The binding site on this DUF2019 domain-containing protein from Bacillales poses a mixed chemical problem. Its helices expose leucine, methionine, isoleucine and aromatic side chains right beside carboxylates and lysines, so a binder has to cover greasy surface without stranding a charge away from water. The binder here is a 118-residue nanobody. Every complex described is a computed model, and every outcome is a prediction drawn from such models, not a measurement.

Target sequence: MKNDELIEEYVSLIIEQGKAFEDANDKLNNKLDSRAEKIFEKISKSNQLKKMIMYLNHENDYVKFAVASKVYSFEPELSKEALKKVADGDSLLKMVVEITLNEINN

Starting nanobody: EVQLVESGGGLVQPGGSLRLSCAASGYTSSILGMGWYRQAPGKGREFVAAIITPDNISYADSVKGRFTISRDNSKNTVYLQMNSLRAEDTAVYYCAAVVRGGKLNFYWGQGTQVTVSS

The two are predicted to dock like this:
């Protein structure tokens, strides 16, 4: 796999998953979730996790949230910043992100 | 399977009040938070209110001071008290819940219609 192709595929699936969530399309959402998790496993096994950090600044809130969840253990402060930006917006993720921030702080 | 059942929608005059209820069932793990979203004709769904804990409650700016979210002691039922209703509050209101699992699982209710009309 070429450099960054796995991460770009992951990000593309997350963006598509966000649209499925907004459309309340549960079947597509679940399918995209499964595909994204398989790609993430490959990213992890190939030691590419640190390359995902730059996507904490992605314009798409679903990408910010997904990446923050994956890199939190080694970049907690940048991940919290990204989560706070999602929580401050008007996305449908607001409740999920507030729950996530609540669990991080306790 | 997790199910969310909304009730309390209806037709009301501007300035009136309604109280929505949502009861959750079928969950096998903790309900971490519950909330309300709405979808007006021709628009996407938007956040209205959420309650995670008694000390962690959020409202959309457009409803602050008019709507109050609360949760019963069992944590399975959420309420939305809607006061001072306006025509722009007309929408289908959806209950939502986040349930703990291997990941945070988000569930939508089927919706209840609120119509504010003279």
């Amino acid at each position: 796999m070429k450099n960054d192709e796995l991460i770009e595929e992951y990000v593309s699936l997350i963006i598509e998953q966000g649209k499925a969530f907004e459309d309340a399309n549960d079947k597509l959402n679940n399918k995209l979730d499964s595909r994204a998790e398989k790609i993430f496993e490959k990213i992890s096994k190939s030691n590419q996790l640190k390359k995902m950090i730059m996507y904490l600044n992605h314009e798409n809130d679903y990408v910010k949230f997904a990446v923050a969840s994956k890199v939190y253990s080694f970049e907690p402060e940048l991940s919290k910043e990204a989560l706070k930006k999602v929580a401050d917006g008007d996305s449908l993720l607001k409740m999920v992100v507030e729950i996530t921030l609540n669990e991080i702080n306790n | 399977e997790v199910q969310l059942v909304e009730s309390g929608g209806g037709l009301v005059q501007p300035g009136g009040s309604l109280r929505l209820s949502c009861a959750a069932s079928g969950y096998t793990s903790s309900i971490l938070g519950m909330g309300w979203y709405r979808q007006a004709p021709g628009k996407g769904r938007e956040f209205v209110a959420a309650i995670i804990t008694p000390d962690n409650i959020s409202y959309a700016d457009s409803v602050k001071g008019r709507f109050t979210i609360s949760r019963d002691n069992s944590k399975n039922t959420v309420y939305l008290q809607m006061n001072s209703l306006r025509a722009e509050d007309t929408a289908v209101y959806y209950c939502a819940a986040v349930v703990r699992g291997g990941k945070l699982n988000f569930y939508w209710g089927q919706g209840t219609q609120v119509t504010v009309s003279s």

Numbering runs sequentially along each chain, not by an antibody scheme. At the outset, nanobody framework residues Y37, R45 and W108 gather around target L92, while the CDRs cover target M95 and I99. Each variant is built on, and compared with, the best design so far, the incumbent.

## Variant 1: N56Y/F106Y

Binder N56, in CDR2, only grazes target E98 and N102, while F106, in CDR3, rests against target F21, M95 and V96. The pair is predicted to be beneficial and becomes the incumbent. Y56 now lies against the residues that asparagine scarcely reached. Y106 keeps the ring contacts and adds hydrogen bonds to the target backbone at L92 and V96. Either gain could outweigh the lost salt bridge from binder R100 to target E103.

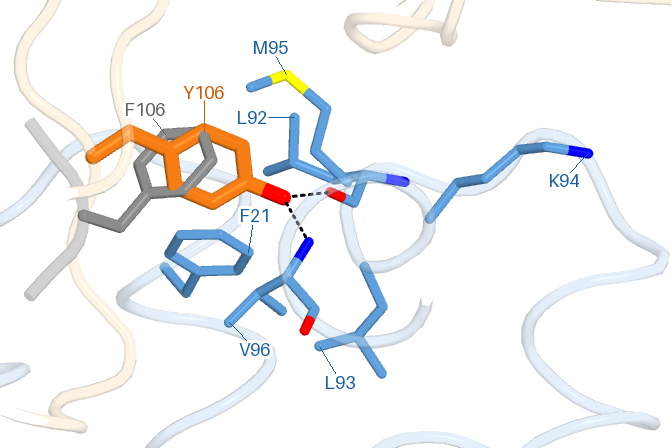
F106Y, with the old side chain gray, the new one orange, and target residues including F21, L92, M95 and V96 blue. In every panel, a dashed line is a polar contact in that particular model; a bond that most other predictions lack is treated as absent in the text.

## Variant 2: L32M/A50K

In CDR1, L32 touches target I99, and in CDR2, A50 sits against target M95. The calculation strongly disfavors this variant. It yields no reliable binding geometry, so there are no new contacts to read. A long, charged lysine probably fits poorly where a methyl group met methionine, though L32M may contribute.

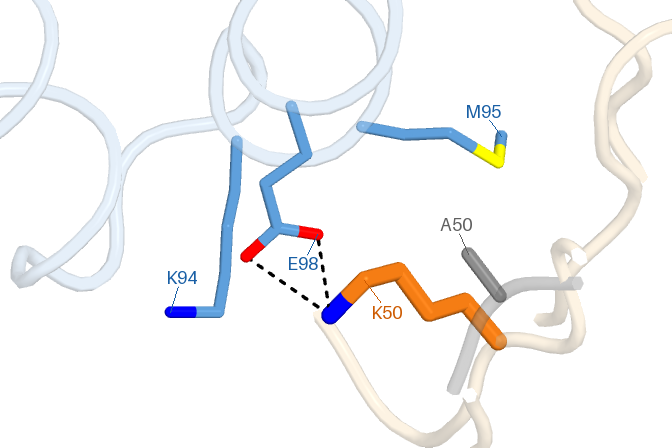
A50K beside target K94, M95 and E98.

## Variant 3: L104A/Y106G

Both CDR3 residues lean on target F21, and Y106 also covers target M95 and V96. Shortening them is predicted to be strongly deleterious. The nanobody shifts, A104 meets target F65, and G106 makes no lasting contact. The likely cost is lost hydrophobic burial, perhaps compounded by glycine's flexibility.

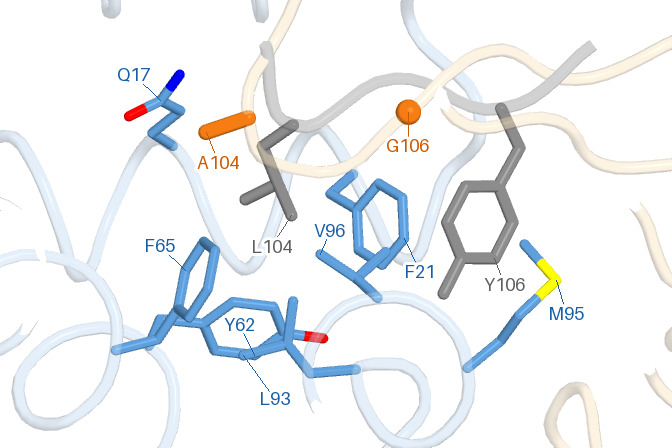
L104A/Y106G with target residues including F21, F65, M95 and V96.

## Variant 4: S58R/L104I

CDR2 residue S58 hydrogen-bonds to target E98, and binder L104 contacts target F21. The predicted effect is neutral, so the incumbent stays. R58 forms a salt bridge with the same glutamate, and I104 settles against target F65 and L93. Each position seems to trade one suitable interaction for another.

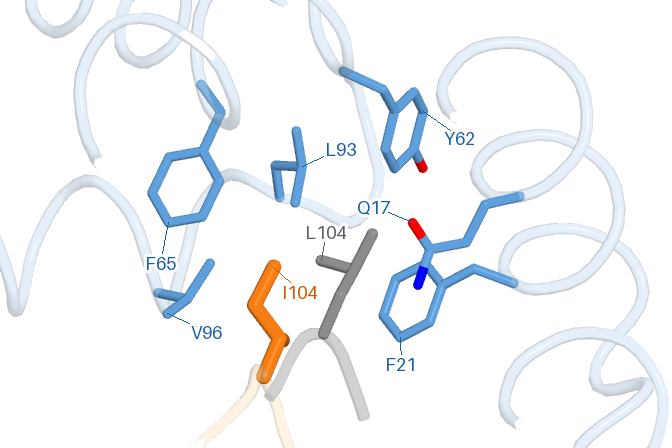
L104I among target residues including F21, F65 and L93.

## Variant 5: Y56F/S58F

These CDR2 substitutions remove hydroxyls from Y56, which lies on target E98 and N102, and from S58, which bonds to target E98. The variant is strongly disfavored by the calculation. F56 retains only target N102, while F58 presses against target K94, M95 and E98. Framework Y37 and F47 lose hydrogen bonds to the target backbone at M95 and D90, suggesting that the added ring disturbs how the nanobody sits.

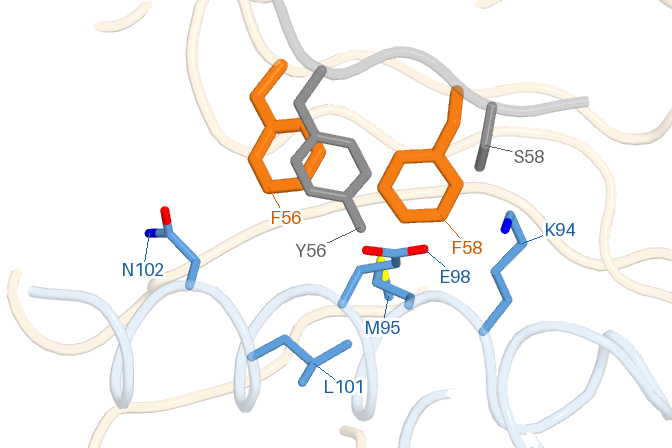
Y56F/S58F near target K94, M95, E98 and N102.

## Variant 6: G35A/S58A

G35, in CDR1, just brushes target M95, and binder S58 offers its hydroxyl to target E98. Small as they are, the substitutions are predicted to be highly deleterious. The pose moves, A58 touches target M95, A35 has no stable partner, and binder Y37 loses its hold on that methionine. Position 35 may lack room for a methyl group, but that cannot be separated from the change at 58.

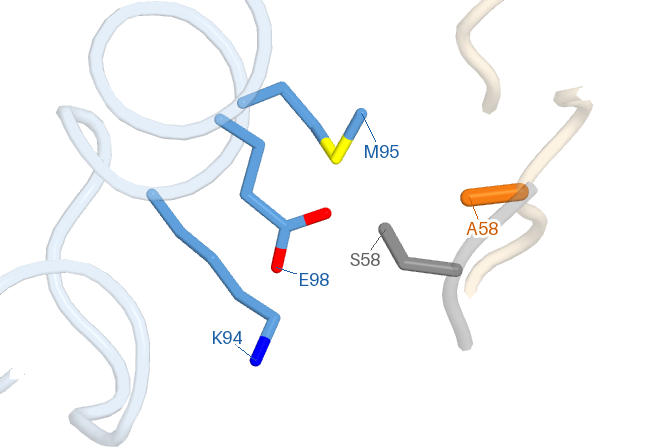
S58A with target K94, M95 and E98.

## Variant 7: G33M/I52V

CDR1 residue G33 lies at the edge of contact with target M95 and I99, and CDR2 residue I52 covers target E98 and I99. The calculation disfavors the pair heavily and cannot place the nanobody with confidence. Crowding by methionine and lost packing from the shorter valine are both plausible, with no contacts to decide between them.

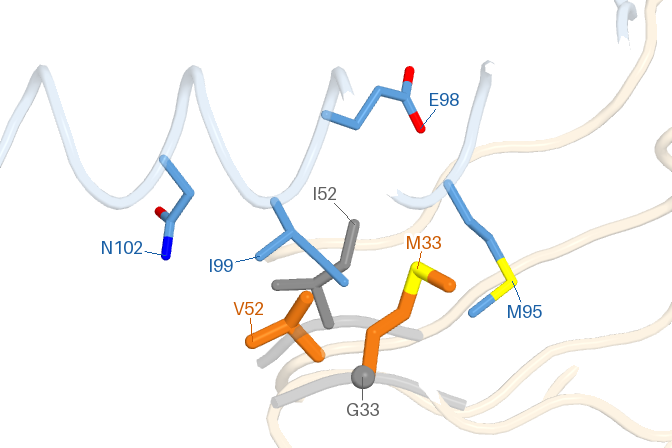
G33M/I52V laid onto the earlier design's pose, beside target M95, E98, I99 and N102.

## Variant 8: S58T/Y106H

Binder S58 is bonded to target E98, and binder Y106 occupies the patch formed by target F21, M95 and V96. This combination is predicted to be strongly deleterious. T58 hardly reaches the glutamate, H106 leaves the patch for a glancing contact with target N30, and binder W108 comes off target L92. Histidine may be too polar for that surface, and threonine's branch may also fit poorly.

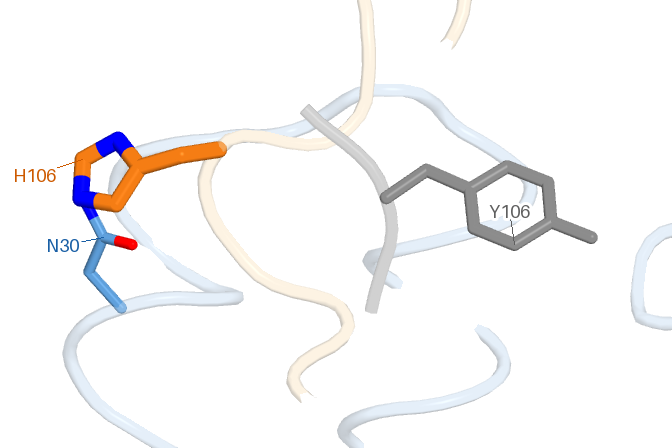
Y106H near target N30, with the old binder laid onto the new pose.

## Variant 9: Y56I/N105H

Binder Y56 rests on target E98 and N102, whereas N105, in CDR3, has no regular partner. The calculation finds the change neutral, and it is not kept. I56 holds only target N102, and H105 remains unengaged. New contacts elsewhere, including binder L104 against target V96 and I99, may offset those lost by Y56 and framework F47.

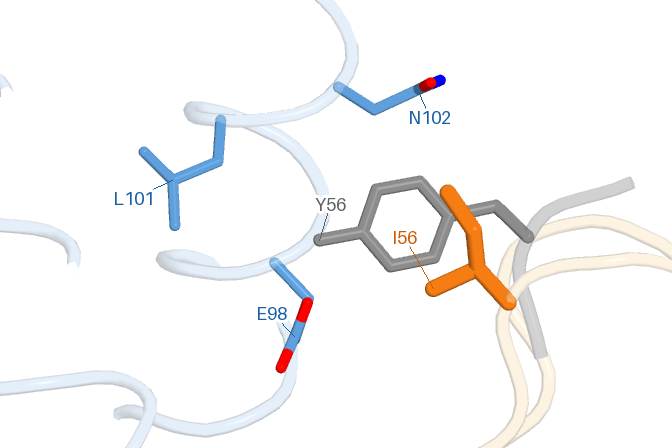
Y56I beside target E98, L101 and N102.

## Variant 10: L32R/G101V

Binder L32 lies against target I99, while G101, in CDR3, makes no persistent contact. The calculation favors this variant, which becomes the incumbent. R32 only skims the isoleucine, but V101 now rests on target T100 and E103. Extending the covered surface along that helix is a likely benefit, although arginine may also suit the acidic surroundings. Binder Y56 gains a hydrogen bond to target E98 as S58 loses its own.

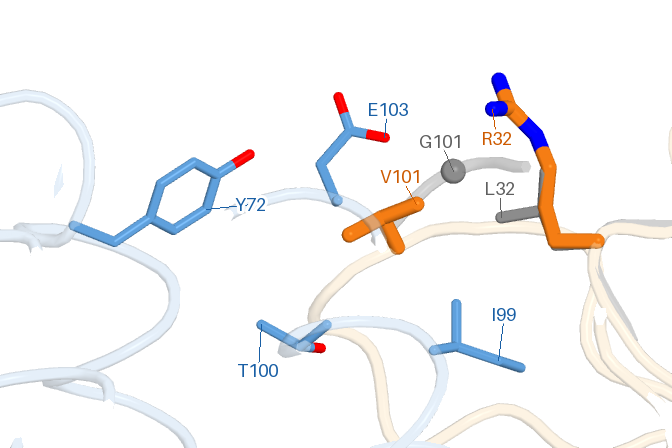
L32R/G101V near target Y72, I99, T100 and E103, with the old binder laid onto the new pose.

## Variant 11: G33A/Y106L

Binder G33 lightly touches target M95 and I99. Binder Y106 covers target F21, M95 and V96 and bonds to the target backbone. The substitutions are predicted to be beneficial, and both are carried forward. L106 keeps target F21 and V96 without the hydrogen bonds, which suggests that hydrophobic fit matters more here than the hydroxyl. A33 only grazes target M95. Elsewhere, binder V101 reaches target I99, and binder F47 and S58 gain hydrogen bonds to target S91 and E98, respectively. The whole interface may be seated better, through either substitution.

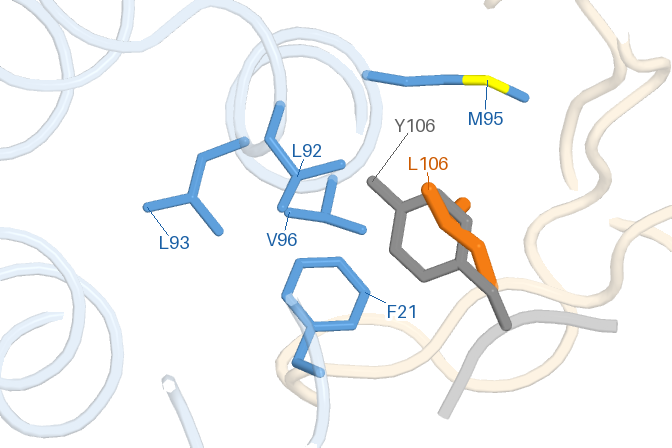
Y106L with target F21, L92, L93, M95 and V96.

## Variant 12: T28I/I31D

Neither of these CDR1 residues has a sustained contact with the target. Replacing them is predicted to be neutral, and the incumbent stands. I28 and D31 also stay clear of the interface, which probably explains the indifference. The incumbent's salt bridge from binder R32 to target E103 disappears without evident net cost.

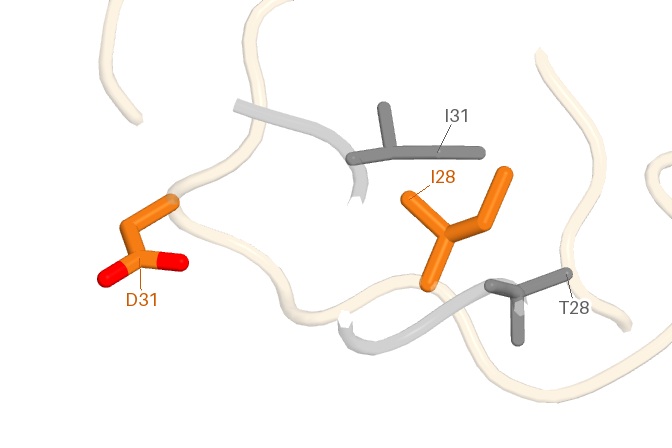
T28I/I31D, with no target residue close enough to be drawn.

## Variant 13: T28I/V98A

Binder T28 is off the interface, while V98, in CDR3, sits against target M95 and I99. The calculation neither favors nor disfavors the pair, so it is set aside. I28 stays free, and A98 scarcely reaches valine's former partners. Binder A33 now contacts target I99, perhaps compensating.

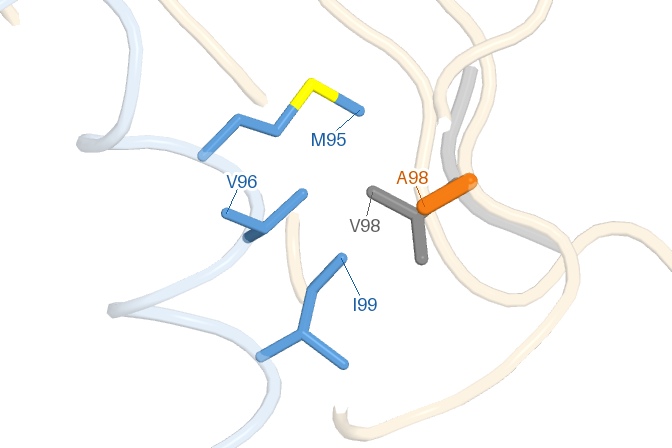
V98A beside target M95, V96 and I99.

## Variant 14: A96L/K103R

In CDR3, A96 brushes target M95, and K103 forms salt bridges with target D33 and E37, close to the like charge of target K70. The variant is predicted to be deleterious. L96 makes fuller contact with the methionine, and R103 keeps the salt bridges while lying against target E37, still near target K70. These contacts do not explain the decline.

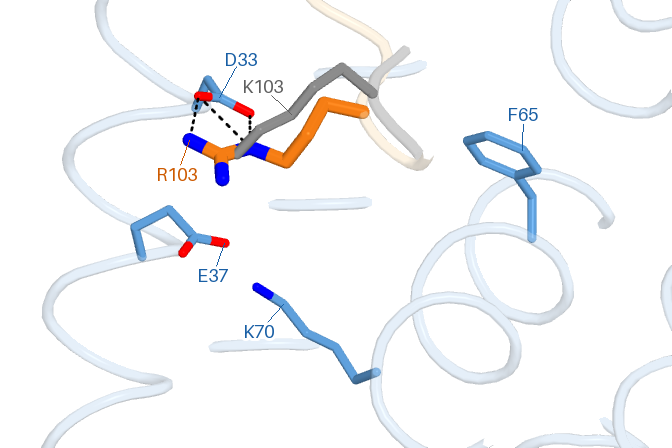
K103R among target D33, E37, F65 and K70.

## Variant 15: A33S/L106F

Binder A33 is in marginal contact with target M95, and binder L106 lies on target F21 and V96. This pair is disfavored by the calculation. S33 meets target I99 and F106 adds target M95, but the framework gives ground: Y37 and F47 lose hydrogen bonds to target M95 and S91, and W108 leaves target L92. The larger side chains may gain local contact at the expense of the overall fit.

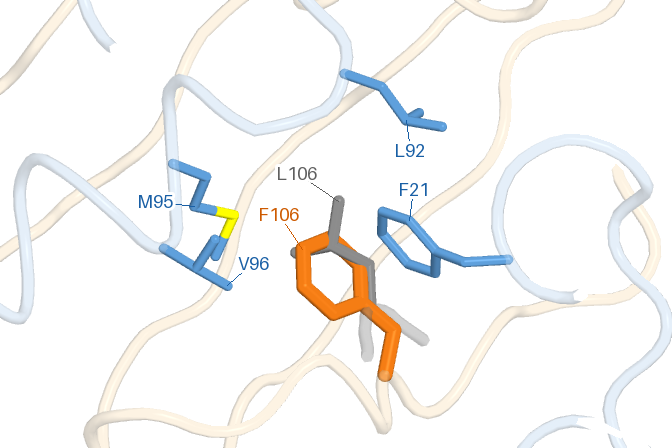
L106F with target F21, L92, M95 and V96.

## Variant 16: T28I/V99I

Neither T28 in CDR1 nor V99 in CDR3 engages the target consistently. The prediction is neutral, leaving the incumbent in place. Neither isoleucine finds a partner, so the extra hydrophobic surface presumably goes unused. Binder Y56 loses its hydrogen bond to target E98 with no apparent penalty.

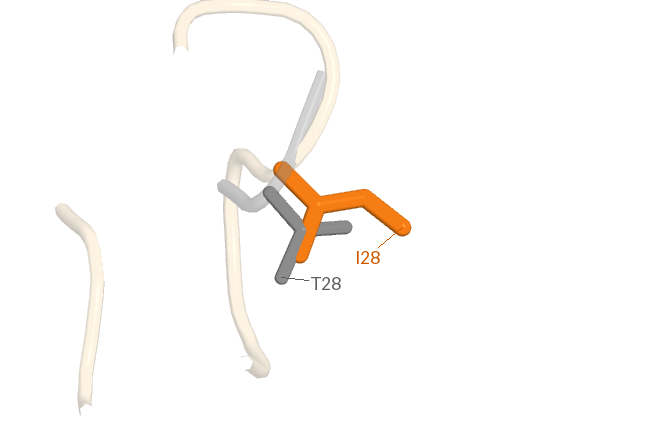
T28I, with no target residue near enough to appear.

## Variant 17: S29T/V98A

S29, in CDR1, makes no regular contact, and binder V98 touches target M95 and I99. The substitutions are predicted to be neutral and are not retained. T29 remains unengaged, and A98 largely lets go as binder A33 again picks up target I99. Together with variant 13, this suggests that valine's full bulk is dispensable.

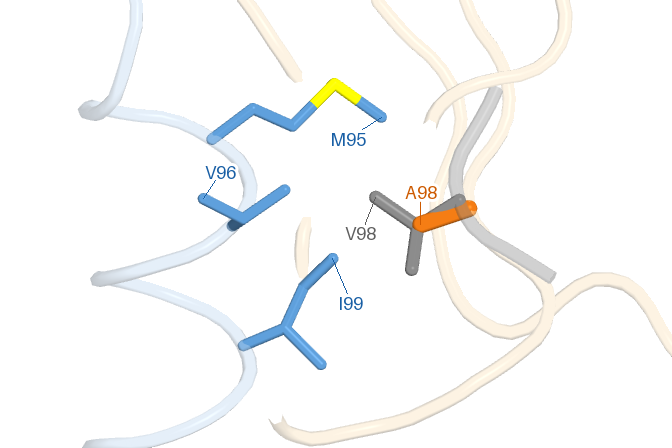
V98A near target M95, V96 and I99.

## The resulting design

The best design overall is variant 11, which the calculation favors over the starting nanobody by a large margin. Relative to the start it carries L32R/G33A/N56Y/G101V/F106L, with position 106 having passed through tyrosine.

Final sequence: EVQLVESGGGLVQPGGSLRLSCAASGYTSSIRAMGWYRQAPGKGREFVAAIITPDYISYADSVKGRFTISRDNSKNTVYLQMNSLRAEDTAVYYCAAVVRVGKLNLYWGQGTQVTVSS

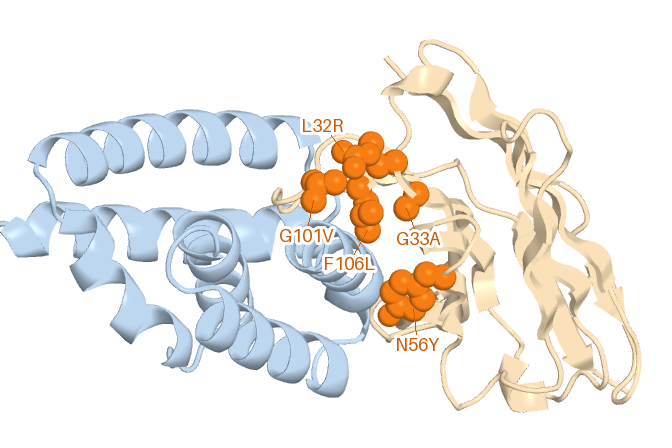
The final complex, with the target pale blue, the binder pale orange, and side chains that differ from the start as orange spheres.

## What this target wants

In the confidently modeled final complex, a hydrophobic center carries the interface. Binder Y37, F47, A50 and W108 cover target L92 and M95, with Y37 also bonding to their backbone. Binder I52 and V101 lie on target I99, binder L104 meets target Y62 and F65, and binder L106 covers target F21 and V96. Because substitutions came in pairs, individual preferences are inferences, but the predictions favor valine at 101, alanine at 33, and leucine or tyrosine at 106. They tolerate isoleucine at 104 and alanine at 98.

At the acidic rim, the predictions favor hydrogen-bond donors and positive charge: binder Y56 and S58 face target E98, binder R32 faces target E103, and binder K103 pairs with target D33 and E37. Several of these bonds come and go without penalty, so complementary character seems to count for more than any one of them. At binder position 58, arginine is tolerated, whereas alanine, threonine and phenylalanine appear only in strongly disfavored variants.

The predictions argue against glycine or histidine at binder position 106, long side chains at 33 or 50, and, more tentatively, added bulk at 35 or 96. Changes at noncontacting positions such as 28, 29, 31 and 99 bring no computed gain. What they favor is closely fitted hydrophobic coverage with a polar edge, added without unseating the framework.